# Designing a helix and its loops against a conjugal transfer protein

Target, a conjugal transfer protein from Bacillota (possibly one domain of it): NDIPVSSAVNGVQIWSVTQADENQFSVIFTVEQLITENGSTKTVRSAYEVTVYVDGSGNMVLTKNPTITSIPVKSGYTPKAKESDGTVDAVTTDEINEFLTTFFKLYPTATAKELSYYVNEGVLKPIGKDYVFSELVNPIYNRIDSQVTVSVAVKYLDQQTKATQVSQFDLVLEKSGSNWKIIK

Starting binder, a 70-residue minibinder: NKVYYMRRPKSSKNRIEQLLRYLELFIALVMIAYLSSDEEEAEEQVEEYLEEEKSKDKDFKDATFYFEEQ

Co-folded model of the target and the binder:
């Protein structure tokens, strides 16, 4: 006897969009389906690739039937908000807060030579902007071996536009002797 | 206070974001139609999904979707 089965698309998650030609894009995505069988509901995820033509006005047409593919594997990197794990004590936290405050006050106008005292070569470039530092927002410091990872938003006032900006920085710090430095 | 990162739907910088949202909607509607076994059911589900998304986001107000059986 047939068991009643129904399915519904609950949602789609785009994993990648790659331009294949001037107006053609290859899209890899997953589909979440809700399958109801004999009163029981379960969720099934499947992955597909499609090619979409997109004109200058944003109108879209599918240029081939979907192709089944393997479900993308999440990286070990999780983009969710970071949390403190308690590995950085209060004294070190104060040291890092002071270091970062000093650095971000300088950074908008810093020359490459001035940056070299705070940052390893090639990690950050001079920006040459009239930004005024306001505060560090939600700094999170976690120790990994001898290094400290930093996730922090920096609030700047752009003096030319009078706009307030919040700039996210994810950095790695290392202390050599008594001095902190941004190494990554 | 508000906020850290404001989207500006009126600027040309938001055009890419707008297209990505349209792309996501388009693909969802395509997959509803593609995975349905019955054209009438597919049309109903597409209409429901589209109306739900339009209620969430005014940018979709003029969106239209078309499919035909292959």

The binder sits on a sheet of target strands. Nonpolar side chains line its middle: V12, I14, V27, F29, V50, V52, M60 and L62. Q33 and P66 lie toward one side, and a loop runs through G56 and S57. In the starting model, the binder's helix 1 covers the strands, while R15, in the loop before it, uses its side chain to hydrogen bond to the backbone of G56.

Every structure and every verdict here is computed; no experiment stands behind them. Each mutant is compared with the parent, the best design at that point, and replaces it only if predicted to be better.

## Helix 1 over the strands

Problem: Y22 is on the binder's helix 1. Does it need its hydroxyl, or will the plain ring of Y22F do?

Solution: Y22F is predicted to be neutral, so the parent stays. Y22 only grazes the target's M60, and F22 does the same. Removing one polar group probably matters little where contact is so slight.

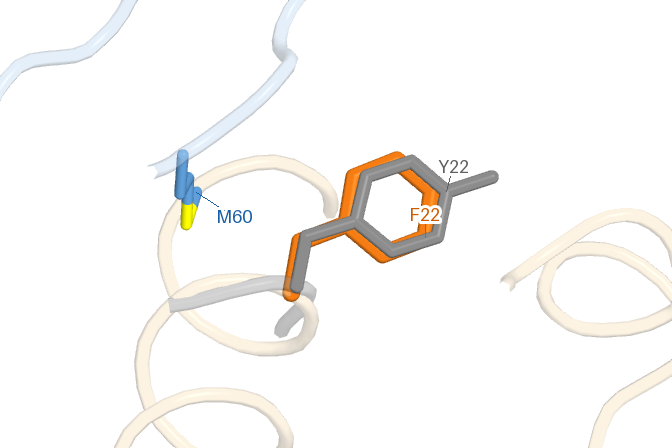
Y22F beside the target's M60, with the old side chain in gray, the new one in orange and the target in blue. Throughout, dashed lines are the polar contacts of just the one model drawn; some don't hold up in repeat predictions, and the text doesn't count them.

Problem: One position along, L23 is a mid-sized nonpolar residue. Can L23Y use a larger, aromatic side chain here?

Solution: Predicted binding is weaker, and the parent is kept. L23 packs against the target's I14, V27, V52 and M60. Y23 holds on to I14 and M60 and reaches V17, F25 and V54, but loses V27 and V52. New neighbors don't make up for the change, perhaps because tyrosine is bulkier and brings a polar hydroxyl into a greasy area.

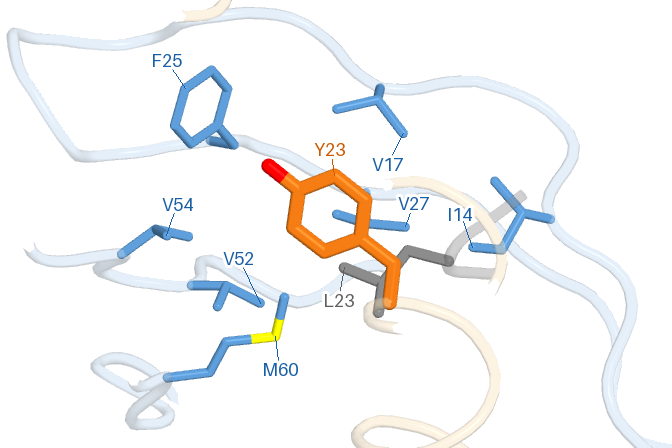
L23Y among the target's I14, V17, F25, V27, V52, V54 and M60.

Problem: M31 is a long, flexible side chain further along helix 1. What happens when M31Y puts a rigid ring in its place?

Solution: The mutant scores below the parent, which remains in use. M31 touches the target's F29, V31, Y48 and P66. For Y31 the model gives no placement reliable enough to read contacts from, so the cause stays open. One possibility is that a stiff ring adapts less easily than methionine to this mixed surface.

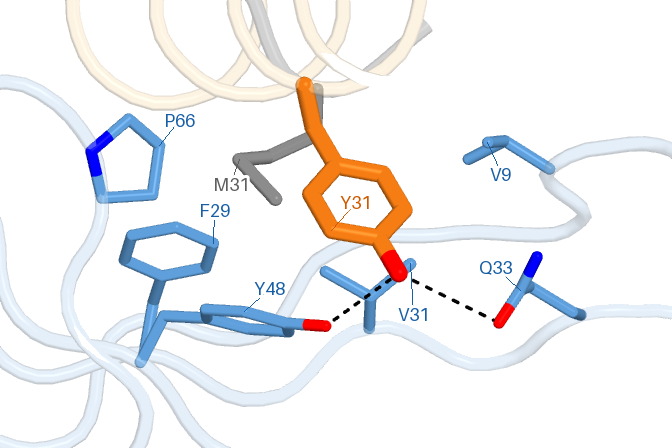
M31Y near the target's V9, F29, V31, Q33, Y48 and P66.

Problem: F26 is an aromatic residue on helix 1. Would F26Y, which adds a hydroxyl to the ring, change anything?

Solution: Predicted affinity is essentially unchanged, and the parent carries on. Both rings pack against the target's V52, M60, V61 and L62. The Y26 side chain also hydrogen bonds to the backbone of L62, while I27 elsewhere on the binder loses its contact with V50. The shared ring probably explains why the swap is tolerated.

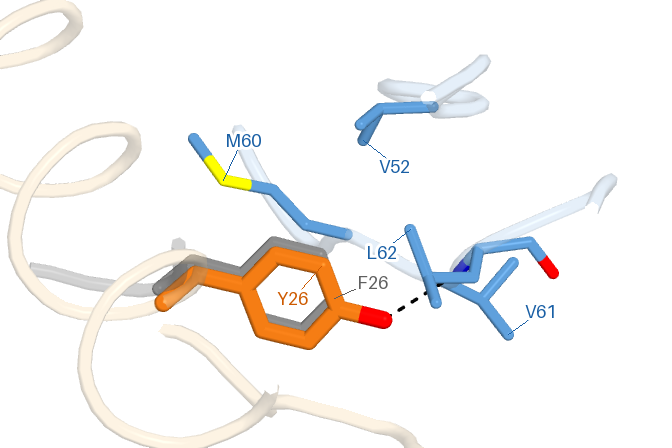
F26Y against the target's V52, M60, V61 and L62.

## Helix 2 and the Q33–P66 side

Problem: E41 is on the binder's helix 2. Does reversing its charge with E41K matter?

Solution: The edit is predicted to be neutral, leaving the parent in place. E41 makes only a light contact with the target's S7, and K41 has no steady contact at all. The whole pose also shifts, which blurs the comparison. With so little contact to begin with, the charge probably has little to act on.

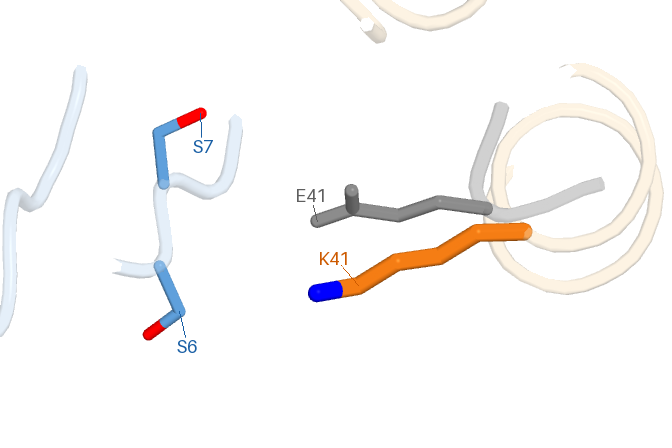
E41K near the target's S6 and S7.

Problem: Back on helix 1, L35 is fully nonpolar. Can the smaller, partly polar side chain of L35T stand in for it?

Solution: The mutant scores level with the parent, which is retained. L35 packs against the target's Q33; T35 makes only light contact with S7, V9 and Q33. I27 also loses V50. Since Q33 is itself polar, a nonpolar partner may not be essential here.

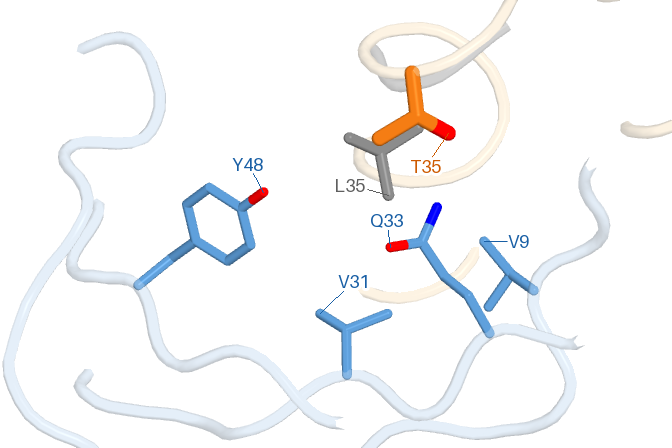
L35T near the target's V9, V31, Q33 and Y48.

Problem: Y34 is a large aromatic residue on helix 1. Does Y34E, which trades the ring for a negative charge, hurt or help?

Solution: Neither: predicted affinity holds steady, and the parent goes forward. Y34 rests against the target's P66, and so does E34. Keeping that one contact may be why the loss of the ring goes unpunished.

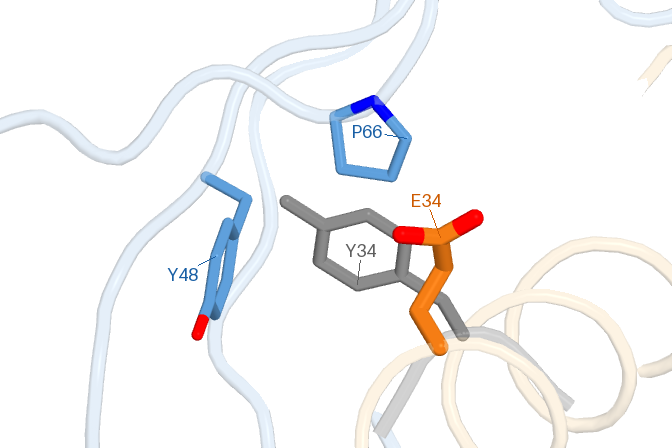
Y34E near the target's Y48 and P66.

## Along helix 1, from M60 to P66

Problem: Position 23 comes up again. What does L23D do by placing a short, charged side chain there?

Solution: L23D is predicted to be deleterious, and the parent is unchanged. The leucine's packing on the target's I14, V27, V52 and M60 shrinks to a faint touch on I14 and M60. M6 and R8 of the binder pick up contacts with M60, while I27 loses V50. A negative charge is likely a poor match for such nonpolar neighbors.

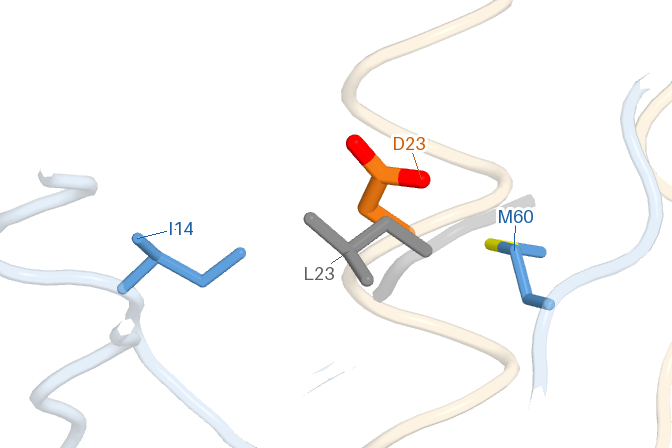
L23D near the target's I14 and M60, with the old binder laid onto the new pose.

Problem: L35 can also be cut down further. Does the small, polar side chain of L35S work?

Solution: Predicted binding is no different, so the parent stands. Where L35 packs against the target's Q33, S35 forms a hydrogen bond with it. One kind of contact may simply replace another, which fits the result for threonine.

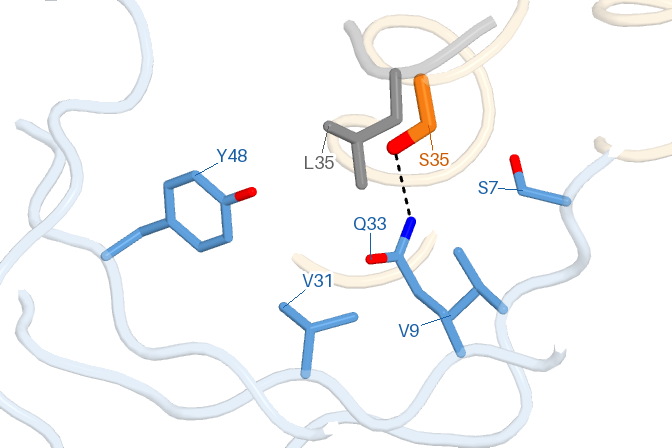
L35S near the target's S7, V9, V31, Q33 and Y48.

Problem: A28 is a tiny residue on helix 1. Is there room for the long, charged side chain of A28E?

Solution: It is accommodated, with a neutral prediction, and the parent is not replaced. A28 and E28 both pack against the target's V12, though I27 again loses V50. The longer side chain may keep its charge away from the nonpolar surface, but the contacts don't settle that.

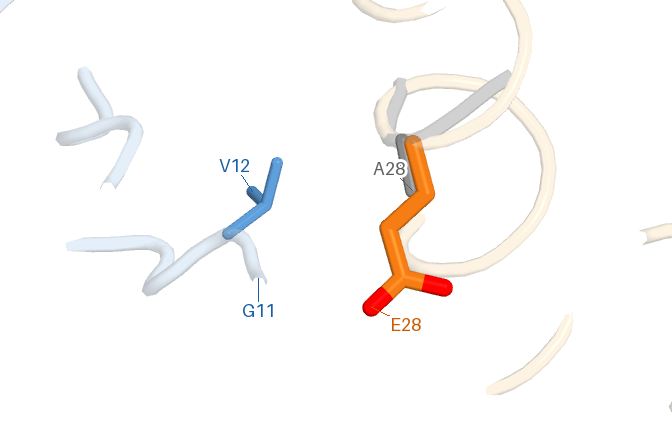
A28E near the target's G11 and V12.

Problem: Y34 can be made small as well as charged. How does Y34T fare?

Solution: It matches the parent in predicted affinity, and the parent continues. The tyrosine's packing on the target's P66 is reduced to a light touch by T34. As with glutamate, the prediction barely registers the missing ring, so this contact probably contributes little in this parent.

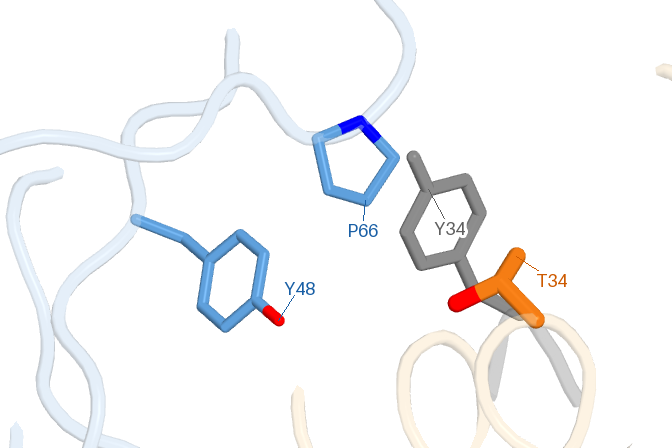
Y34T near the target's Y48 and P66.

## The I14–V27–F29 patch and V12

Problem: I27 faces the middle of the sheet. I27L keeps the size and greasiness but moves the branch point. Does shape alone matter?

Solution: Predicted binding is stronger, and the I27L mutant becomes the parent. I27 packs against the target's V12, I14, V27, F29 and V50; L27 keeps only I14, V27 and F29. A shorter contact list doesn't explain a gain. Leucine's different shape may fit better, but that is a guess.

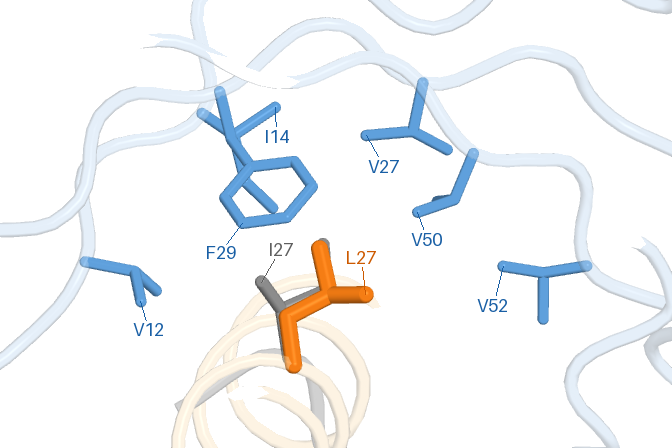
I27L among the target's V12, I14, V27, F29, V50 and V52.

Problem: With L27 in the parent, can position 23 take L23E, whose charge sits on a longer side chain than aspartate's?

Solution: Predicted affinity is lower, so the L27 parent is kept. L23 packs against the target's I14, V27, V52 and M60, and E23 retains only M60. The extra length doesn't rescue the charge, again consistent with a site that favors a nonpolar side chain.

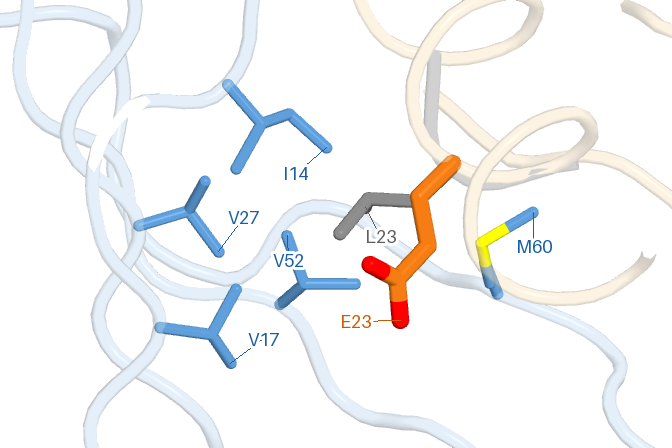
L23E near the target's I14, V17, V27, V52 and M60.

Problem: A28 accepted a charge. Does A28I, a bulky nonpolar choice, gain anything?

Solution: Nothing measurable in the prediction; it is neutral, and the parent remains. I28 packs against the target's V12, just as A28 does, and R7 elsewhere on the binder gains contact with N59. The added bulk apparently finds no new partner of its own.

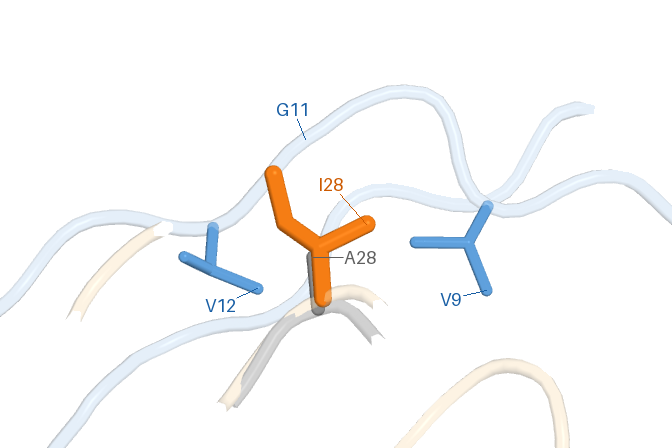
A28I near the target's V9, G11 and V12.

## The binder's loops

Problem: N14 is a polar residue in the loop before helix 1. What if N14L makes it nonpolar?

Solution: Predicted affinity increases by a large margin, and this mutant is the new parent. N14 has no steady contact with the target. L14 packs against S57, and its backbone pairs with that of G56 through a hydrogen bond. Around it, the backbone of S11 hydrogen bonds to S57, L19 reaches G56 and Y34 reaches N65, while L35 loses Q33. Leucine's nonpolar side chain may help settle the loop here, though the contacts cannot divide the credit.

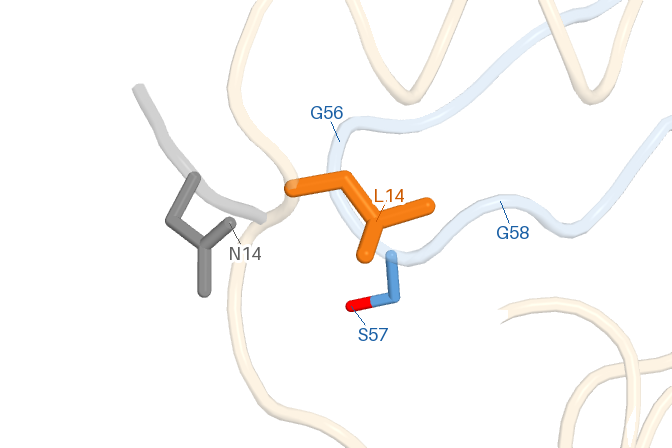
N14L near the target's G56, S57 and G58, with the old binder laid onto the new pose.

Problem: A63 lies in another loop of the binder. Can A63V, a modest increase in nonpolar bulk, affect binding?

Solution: The mutant scores above its parent and takes its place. Neither A63 nor V63 has a steady contact with the target, so any effect must be indirect. Elsewhere, the Y34 side chain gains a hydrogen bond to the backbone of V166, and L19 loses G56. These changes don't show how the valine helps.

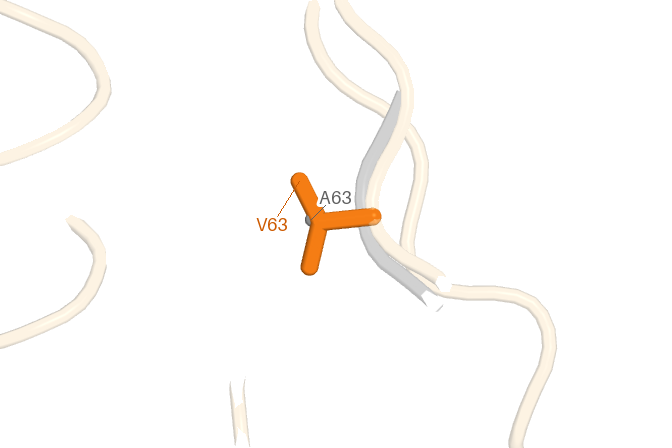
A63V, with the old binder laid onto the new pose and no target residue close enough to draw.

## The finished interface

The A63V mutant is the overall best, carrying I27L, N14L and A63V. Its predicted binding is far stronger than the starting design's, and its modelled interface is confident.

Final binder: NKVYYMRRPKSSKLRIEQLLRYLELFLALVMIAYLSSDEEEAEEQVEEYLEEEKSKDKDFKDVTFYFEEQ

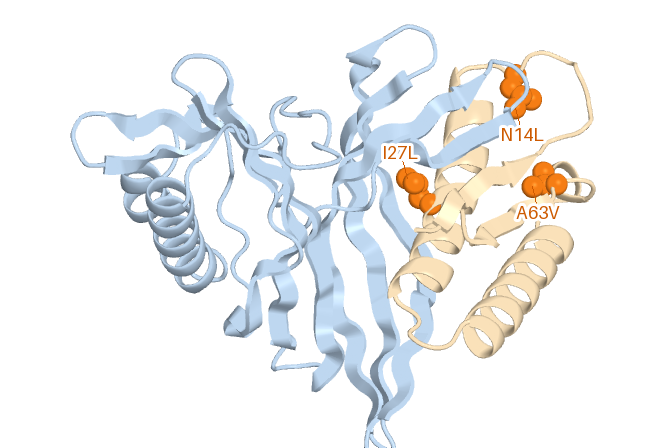
The whole final complex, target in pale blue and binder in pale orange, with the side chains that differ from the start as orange spheres.

Besides helix 1, the final model has the backbones of Y4 and M6 pairing with those of the target's L62 and M60. The backbones of S11 and S12 hydrogen bond to S57, and the R8 side chain bonds to the backbone of S57.

## What this target wants from a binder

The predictions favor a nonpolar helix over the strands. Position 23 is the most demanding: leucine suits I14, V27, V52 and M60, while tyrosine, aspartate and glutamate are all predicted to be worse. Avoid charge there, and don't assume a bigger ring will help. Leucine is favored over isoleucine at 27, and methionine over tyrosine at 31. Position 26 takes either phenylalanine or tyrosine, so an aromatic ring is a sound choice.

Other positions are forgiving. Alanine, glutamate and isoleucine score alike at 28, as do leucine, threonine and serine at 35. At 34, tyrosine, glutamate and threonine were equivalent in the starting design, but Y34 later gains contacts with N65 and V166, so that freedom may not carry over. Y22F and E41K made no predicted difference either.

Finally, look beyond the helix. Leucine at 14, beside G56 and S57, brings the largest predicted gain, and valine at 63 helps without touching the target. Loop positions with no contact in a starting model can still be worth testing.